# Fitting an antibody to a Veg family protein

This site poses a problem of mixed chemistry. Proline, glycine and alanine offer shallow nonpolar surfaces, while lysine, arginine and glutamate lie close by. A binder has to cover the former while accommodating the charges and exposed backbone around them.

The target is a Veg family protein from Pumilibacteraceae: MRKCAKSIDEVKDYVRNLVGSPLKISVNKGRKKIIRYSGSVLAVYPQVFTLKIADNKNLELLSCSYSDIICGDIKLSEATAR

The starting binder is an antibody Fv: VH: QVQLQESGPGLVKPSETLSLTCTVSGGSISSKKVYWGWIRQPPGKGLEWIGSIDYDGDADYNPSLKSRVTISVDTSKNQFSLKMNSMTAADTAVYYCARTVVEFEKTSGGTTRIIKSYWGQGTLVTVSS VL: QSALTQPPSVSGAPGQRVAISCTGSSANLGYGNDVHWYQQLPRTAPKLLIYGSNKRSSGVPDRFSGSQSGTSASLVITGLQPEDEADYFCQSFDFTGFALVFGTGTKVTVL

The predicted pose of the binder on its target:
């Protein structure tokens, strides 16, 4: 038996609650390639959300699906600096 | 009610290591969604964040201090601590420990974030020969 | 070493309105990060006053309000009271250093 992933609605609320918070962002590009960014949630939409990337001048915006969170292809971690 | 108490030496010699402990009472240091921080304030000056740590041991540090700072948690004593190497006169300050709680409240429009912050009384550390 | 810039002091008579500015950069306030405000009464530890840019901490009177726009934030005190005489610090997150930064501090004097 496998733990069910969070529902889309739960992930949407989770992402919405991160607006205004600085994040460590991990993106799984496949083949064990993990790219790490710093940034924040810019906007939340019905099907996607956008991340504003702070530390990469070639990529300022990343469009993500909520299923990317559920499957673990995108991980968001708030800064501990509070 | 949770209380924080800084403890450690009030006087440190130049080049030596500062070691401070923050004792948490009235609550568990192991609480999730709680962040433990160290902040300092030179006399008559502004606030400088030193670093912070959560229950899982994830820490972030002020990059200007990172090379000489370590923050750790001792869950058995309900304490967290600061070590700062290579102290100089410029490090003379009041050192505060702080507890920040992030809570979520469900409303008709979704979930809102509530932030609560508690600081200890602070302890003066003087760096002098 | 980037601090948020605040005026060194502001003053007002009891009942008046004062405003404290907090100016940053694109790496902090201009990024849209939340701004927090702390009140520090003489010889005491700072106390969280405003969080999330405009939300009052528990027990904070509604004469305190906060706002944020662009690279700036503001704390407004209406109906100024003698007990409001204190130092006030803004605080935000700076992505250049991945660190908290505080404002330079503003002394509020009640005349």
């Amino acid at each position: 038996m496998r733990k069910c992933a969070k529902s889309i609605d739960e992930v949407k609320d989770y992402v919405r609650n991160l607006v205004g918070s600085p994040l460590k962002i991990s993106v799984n590009k496949g083949r064990k390639k993990i790219i790490r960014y710093s940034g924040s949630v810019l906007a939340v939409y019905p099907q996607v959300f956008t991340l504003k990337i702070a530390d990469n001048k070639n990529l300022e915006l990343l469009s993500c699906s909520y299923s990317d969170i559920i499957c673990g292809d995108i991980k968001l971690s708030e800064a501990t600096a509070r | 009610q949770v209380q924080l108490q800084e403890s450690g030496p009030g006087l440190v010699k130049p080049s030596e290591t500062l070691s401070l402990t923050c004792t948490v009472s009235g609550g568990s240091i192991s609480s999730k969604k709680v962040y433990w921080g160290w902040i300092r304030q030179p006399p008559g000056k502004g606030l400088e964040w030193i670093g912070s740590i959560d229950y899982d041991g994830d820490a972030d540090y002020n990059p200007s201090l990172k090379s000489r700072v370590t923050i750790s948690v001792d869950t058995s004593k309900n304490q967290f601590s600061l070590k700062m190497n290579s102290m100089t006169a410029a490090d003379t300050a009041v050192y505060y420990c702080a507890r920040t709680v992030v809570e979520f409240e469900k409303t008709s429009g979704g979930t809102t974030r509530i932030i609560k912050s508690y600081w200890g009384q602070g302890t003066l550390v003087t760096v002098s020969s | 070493q980037s601090a948020l810039t605040q005026p060194p002091s502001v003053s007002g008579a009891p009942g008046q309105r004062v405003a404290i500015s907090c100016t940053g950069s694109s790496a902090n306030l201009g990024y849209g990060n939340d701004v927090h405000w702390y009140q520090q009464l003489p010889r005491t530890a700072p106390k969280l006053l405003i969080y999330g840019s405009n939300k009052r901490s528990s027990g904070v009177p509604d004469r305190f309000s906060g706002s944020q726009s662009g690279t700036s934030a503001s704390l407004v005190i209406t109906g100024l009271q003698p007990e409001d005489e204190a130092d006030y610090f803004c605080q935000s997150f700076d992505f250049t250093g991945f660190a908290l930064v505080f404002g330079t501090g503003t002394k509020v004097t009640v005349l």

Numbering is sequential along each chain, rather than by an antibody convention. All structures and effects on binding are computed predictions, not measurements. Each mutant is made from, and compared with, the best design so far, called the incumbent.

## Light-chain Phe98Arg + Leu100Arg

In CDR-L3, Phe98 rests against target Lys24, Ser38 and Ala79, and Leu100 against target Ala81 and Arg82. Predicted affinity falls sharply, and no reliable pose emerges. The arginines probably sacrifice nonpolar packing while bringing positive charge toward a target lysine and arginine.

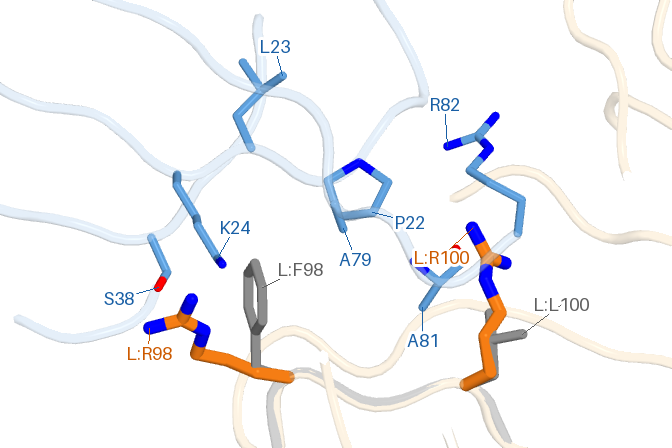
Light-chain Phe98Arg + Leu100Arg near target Lys24, Ala79 and Arg82, with old side chains gray, new ones orange and target residues blue. In every panel, a dashed line is a polar contact in that particular model; only those that persist from model to model count as bonds in the text.

## Heavy-chain Tyr55Asp + Val102Thr + light-chain Leu100Arg

Tyr55 has no consistent target contact, Val102 grazes target Arg82, and Leu100 packs against target Ala81 and Arg82. The modelled interaction gets much weaker, leaving the pose uncertain. Leu100Arg recurs, which makes it a suspect, though it is never tested alone.

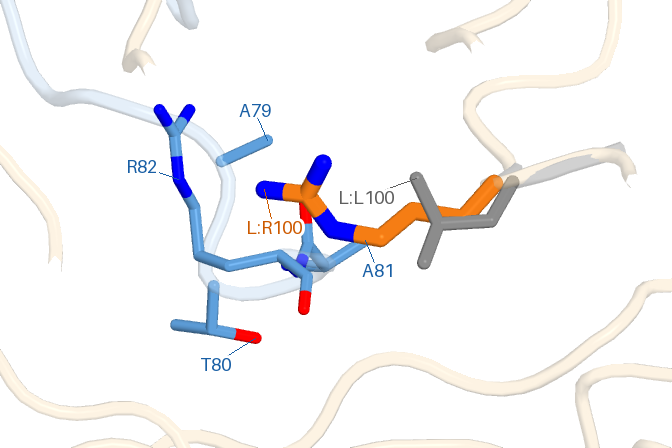
Light-chain Leu100Arg beside target Ala81 and Arg82.

## Heavy-chain Thr111Ser + Arg113Leu

In CDR-H3, Thr111 brushes target Asn17. Arg113 hydrogen-bonds to target Ser21 and the Asn17 backbone, and forms a salt bridge with Glu78, although it lies near the like charge of Arg82. The pair is predicted to be strongly deleterious. No dependable pose remains, plausibly because leucine cannot supply those polar bonds.

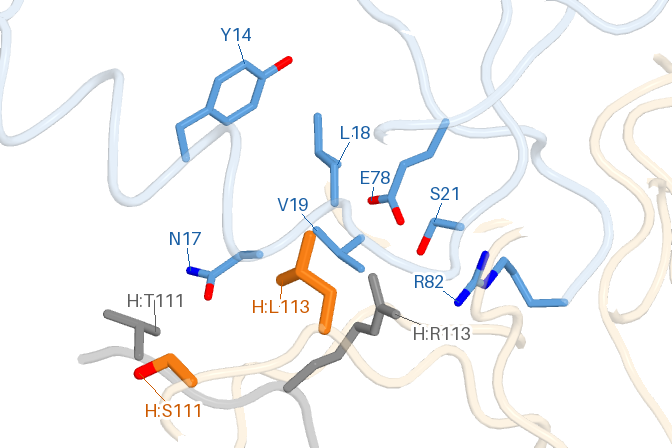
Heavy-chain Thr111Ser + Arg113Leu near target Asn17, Ser21 and Glu78.

## Light-chain Asp34His + Phe95Leu + Phe98Gln

Asp34, in CDR-L1, meets target Gly20 backbone to backbone. Phe95 covers target Pro22 and Gly39, and Phe98 covers Lys24, Ser38 and Ala79. Predicted affinity drops steeply, with no trustworthy pose. Removing both rings may strip the broad faces that suit this shallow surface.

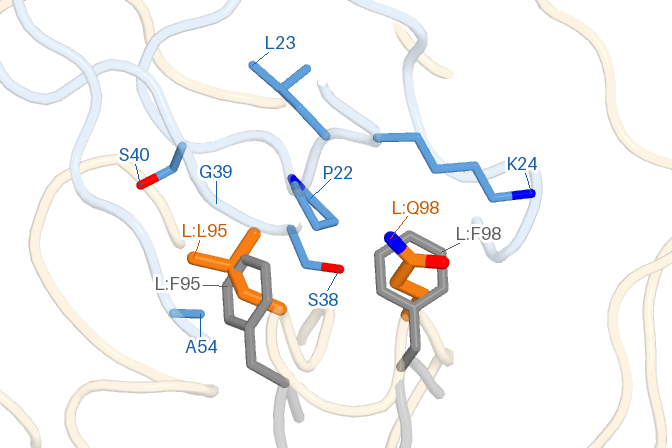
Light-chain Phe95Leu + Phe98Gln near target Pro22, Ser38 and Gly39.

## Heavy-chain Asp58Tyr + light-chain Asp34Leu

Asp58, in CDR-H2, lightly contacts target Thr80, while Asp34 lies against target Gly20. This mutant is predicted to destabilize the complex greatly, and its pose is unresolved. Losing two acidic groups near a lysine- and arginine-bearing surface might contribute, but the contacts offer no clear explanation.

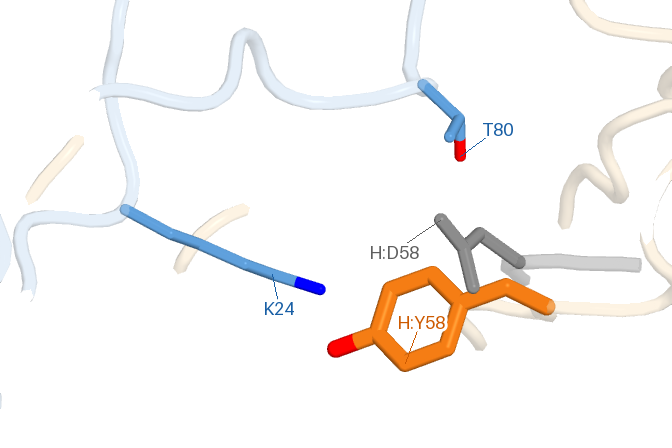
Heavy-chain Asp58Tyr near target Lys24 and Thr80.

## Heavy-chain Ser52Arg + light-chain Phe98Gly

Ser52 hydrogen-bonds to the backbone of target Thr80 and Ala81, and Phe98 packs around target Ser38. The modelled interaction becomes far weaker, without a credible pose. Arginine may crowd the target's C-terminal tail, while glycine leaves nothing to replace the ring.

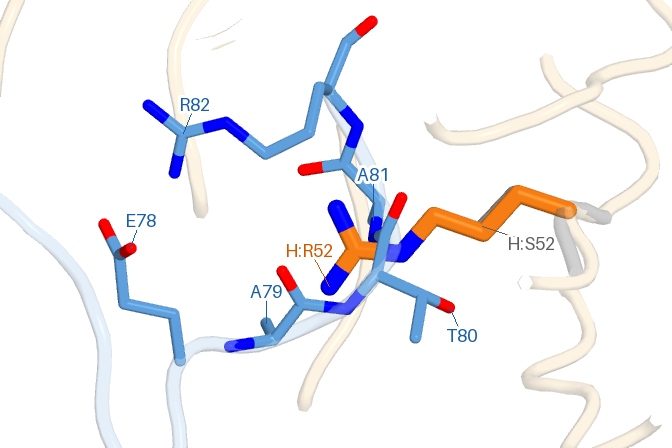
Heavy-chain Ser52Arg beside target Thr80 and Ala81.

## Heavy-chain Thr100Val + Glu105Lys + light-chain Leu100Asn

Heavy-chain Thr100 touches target Arg82, Glu105 has no regular partner, and light-chain Leu100 touches target Ala81 and Arg82. Predicted affinity falls, though less than in the preceding mutants. The pose is again uncertain. Asparagine may suit the alanine methyl group poorly, but the lost hydroxyl or reversed charge could also matter.

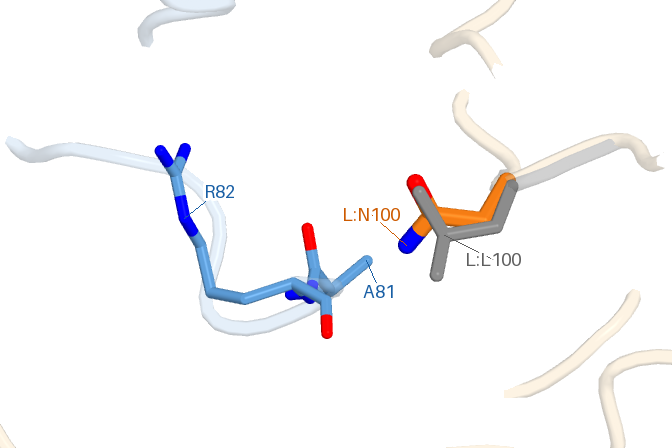
Light-chain Leu100Asn beside target Ala81 and Arg82.

## Heavy-chain Phe104Leu + light-chain Phe95Tyr + Phe98Asn

Phe104 leans on target Asn17 in the helix, Phe95 on target Pro22 and Gly39, and Phe98 on target Lys24, Ser38 and Ala79. The combination is predicted to be severely deleterious and yields no firm pose. Two rings disappear, so the conservative Phe95Tyr cannot be judged separately.

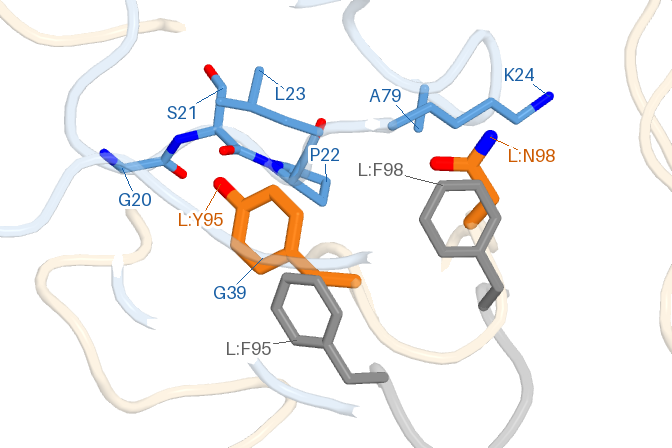
Light-chain Phe95Tyr + Phe98Asn near target Pro22, Lys24 and Gly39.

## Heavy-chain Arg113Thr + light-chain Tyr31Thr + Phe98Glu

Arg113 links target Asn17, Ser21 and Glu78, Tyr31 lies against target Lys52, and Phe98 against target Lys24, Ser38 and Ala79. Predicted affinity plunges, and the pose cannot be trusted. Any attraction between the new glutamate and target Lys24 apparently fails to repay a lost salt bridge and two rings.

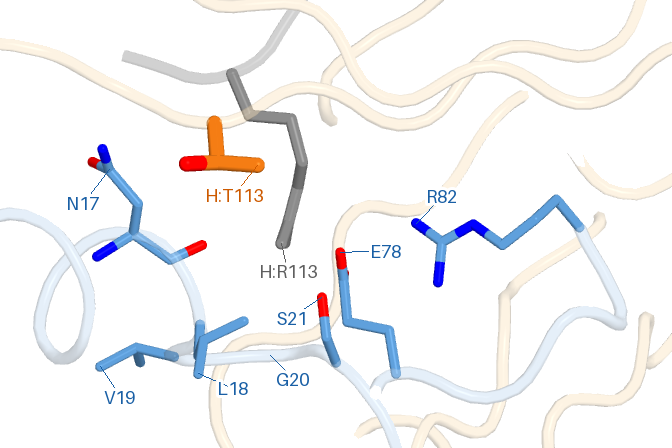
Heavy-chain Arg113Thr near target Asn17, Ser21 and Glu78.

## Heavy-chain Phe104Val + light-chain Gly30Met

Phe104 contacts target Asn17, and Gly30 just reaches target Lys52. The modelled interaction weakens greatly, with no settled pose. These few contacts hardly explain so large a change, though replacing glycine could distort CDR-L1.

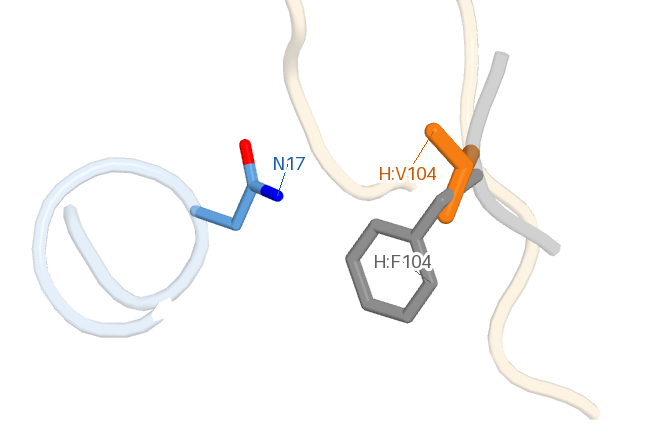
Heavy-chain Phe104Val beside target Asn17.

## Heavy-chain Ser52Arg + Asp58Leu

Ser52 bonds to the backbone of target Thr80 and Ala81, and Asp58 skims Thr80. Together the replacements are predicted to destabilize the complex heavily. No convincing pose appears, consistent again with arginine being too bulky for the serine's place.

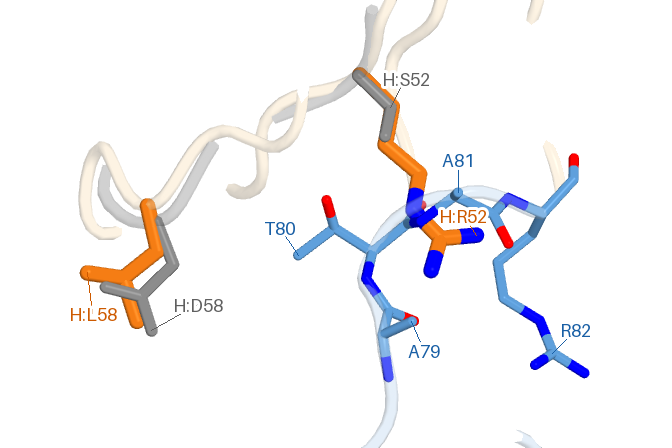
Heavy-chain Ser52Arg + Asp58Leu near target Thr80 and Ala81.

## Light-chain Asn33His + Phe98Trp

Asn33 grazes target Gly20, while Phe98 packs against target Lys24, Ser38 and Ala79. Predicted affinity rises, and this mutant becomes the incumbent. His33 rests on target Gly20 and hydrogen-bonds to Ser40. Trp98 spreads across target Pro22, Ser38, Gly39 and Ala54. Its larger ring probably covers these small residues well, although either replacement could supply the gain.

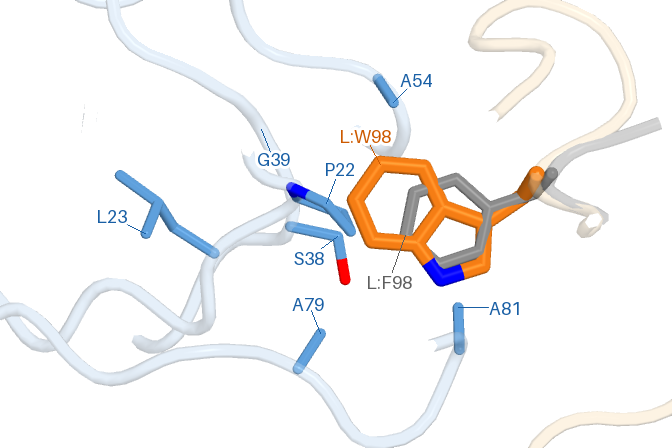
Light-chain Phe98Trp near target Pro22, Ser38, Gly39 and Ala54.

## Heavy-chain Tyr35His + Lys116Arg

In the incumbent, Tyr35 of CDR-H1 hydrogen-bonds to the backbone of target Glu78 and packs along Glu78, Ala79 and Thr80. Lys116 has no lasting contact. The modelled interaction gets weaker, so the incumbent stays. His35 touches only target Arg82, and Arg116 finds no partner. In this setting, the shorter ring seemingly cannot reach tyrosine's contacts.

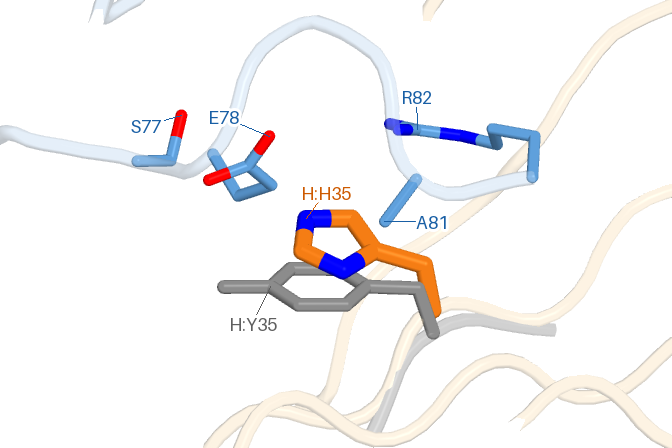
Heavy-chain Tyr35His near target Glu78 and Arg82.

## Heavy-chain Ile115Pro + light-chain Asp34Asn + Leu100Val

Ile115 brushes target Arg82, Asp34 shares a backbone hydrogen bond with target Gly20, and Leu100 contacts target Ala81 and Arg82. The set is predicted to be beneficial, and all three replacements join the incumbent.

Val100 keeps leucine's partners, Asn34 retains the packing without the bond, and Pro115 makes no steady contact. Light-chain Gly30 gains a backbone bond to target Lys52, while heavy-chain Phe104 leaves the helix. The local contacts do not explain the gain, which may reflect subtly reshaped loops.

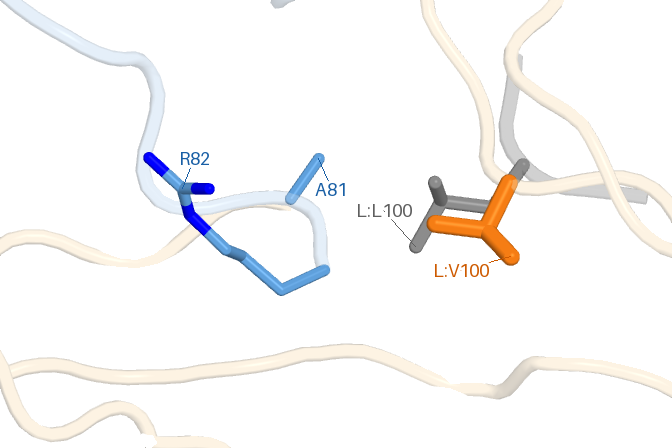
Light-chain Leu100Val beside target Ala81 and Arg82.

## Heavy-chain Ile53Tyr + light-chain Phe95Glu

Ile53 marginally contacts target Thr80, and Phe95 now covers target Pro22, Gly39 and Ser40. Predicted affinity falls a long way. The pose shifts, Tyr53 finds no steady partner, and Glu95 hydrogen-bonds to target Ser38. That bond is probably poor compensation for a ring lying over proline and glycine.

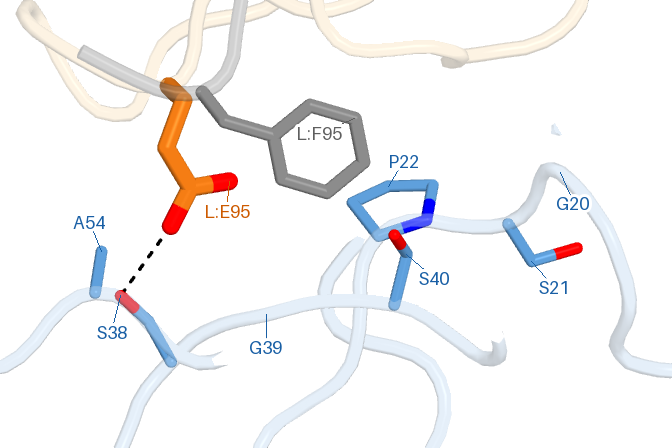
Light-chain Phe95Glu near target Pro22, Ser38 and Gly39.

## Heavy-chain Ile53Pro + light-chain Val100Tyr

Ile53 sits at the edge of target Thr80, and Val100 against target Ala81 and Arg82. This pair is predicted to destabilize the complex. The binder adopts a different pose, with Pro53 out of regular contact and Tyr100 bonding to target Arg82 and the Thr80 backbone. Tyrosine may be too large for the earlier arrangement, or proline may disturb CDR-H2.

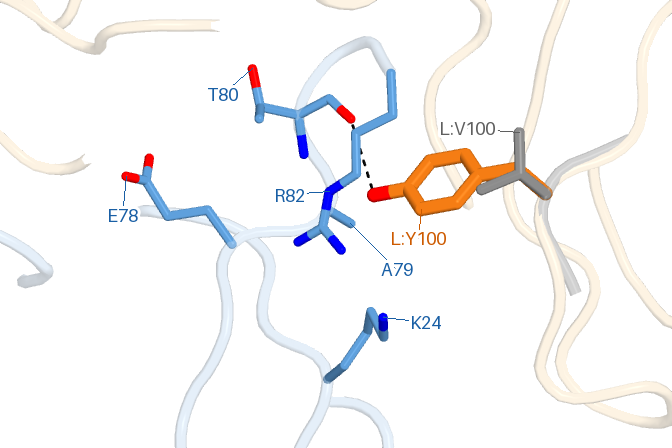
Light-chain Val100Tyr near target Thr80 and Arg82.

## Heavy-chain Tyr35His + Phe104Tyr

Tyr35 now packs against target Thr80 and Arg82, while Phe104 has no persistent contact. The modelled interaction gets stronger, and both replacements are kept. His35 packs against target Thr80 and Ala81 and hydrogen-bonds to the Ala81 backbone. The new hydroxyl of Tyr104 bonds to target Glu78.

Tyr35His appeared earlier in a weaker-ranked mutant, with different accompanying replacements and a tyrosine bond to lose. Its value may depend on context, or Tyr104 may carry the gain.

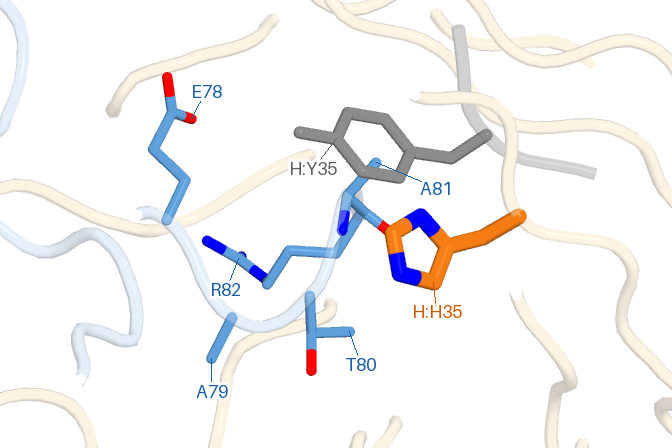
Heavy-chain Tyr35His near target Thr80 and Ala81.

## What this target asks of a binder

This last incumbent is the best design overall, with a confidently modelled interface and predicted affinity far above the start. It carries heavy-chain Tyr35His + Phe104Tyr + Ile115Pro and light-chain Asn33His + Asp34Asn + Phe98Trp + Leu100Val.

Its sequence is: VH: QVQLQESGPGLVKPSETLSLTCTVSGGSISSKKVHWGWIRQPPGKGLEWIGSIDYDGDADYNPSLKSRVTISVDTSKNQFSLKMNSMTAADTAVYYCARTVVEYEKTSGGTTRIPKSYWGQGTLVTVSS VL: QSALTQPPSVSGAPGQRVAISCTGSSANLGYGHNVHWYQQLPRTAPKLLIYGSNKRSSGVPDRFSGSQSGTSASLVITGLQPEDEADYFCQSFDFTGWAVVFGTGTKVTVL

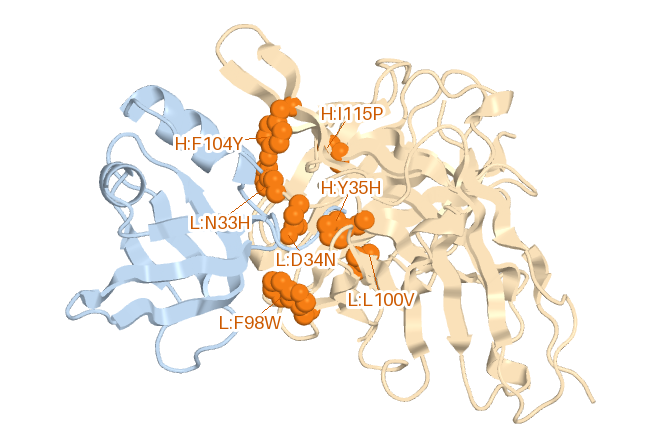
The final complex, with the target pale blue, the binder pale orange and side chains that differ from the start as orange spheres.

The predictions favor aromatic cover for the shallow patch around target Pro22, Ser38 and Gly39, supplied by light-chain Phe93, Phe95 and Trp98. Light-chain Tyr31 extends that cover toward target Lys52.

They also favor precise polar partners. Heavy-chain Arg113 links target Asn17, Ser21 and Glu78, and Tyr104 adds another bond to Glu78. Along the target's tail, heavy-chain Asp60 bonds to Thr80, and heavy-chain His35 and Thr100 bond to the Ala81 backbone. Modest side chains appear preferable nearby: serine at heavy-chain 52, and a nonpolar valine or leucine at light-chain 100.

The predictions discourage removing the rings at light-chain 95 and 98, shortening heavy-chain Arg113, or crowding the tail with arginine. Because every mutant combines replacements, these preferences remain inferences from patterns across the series.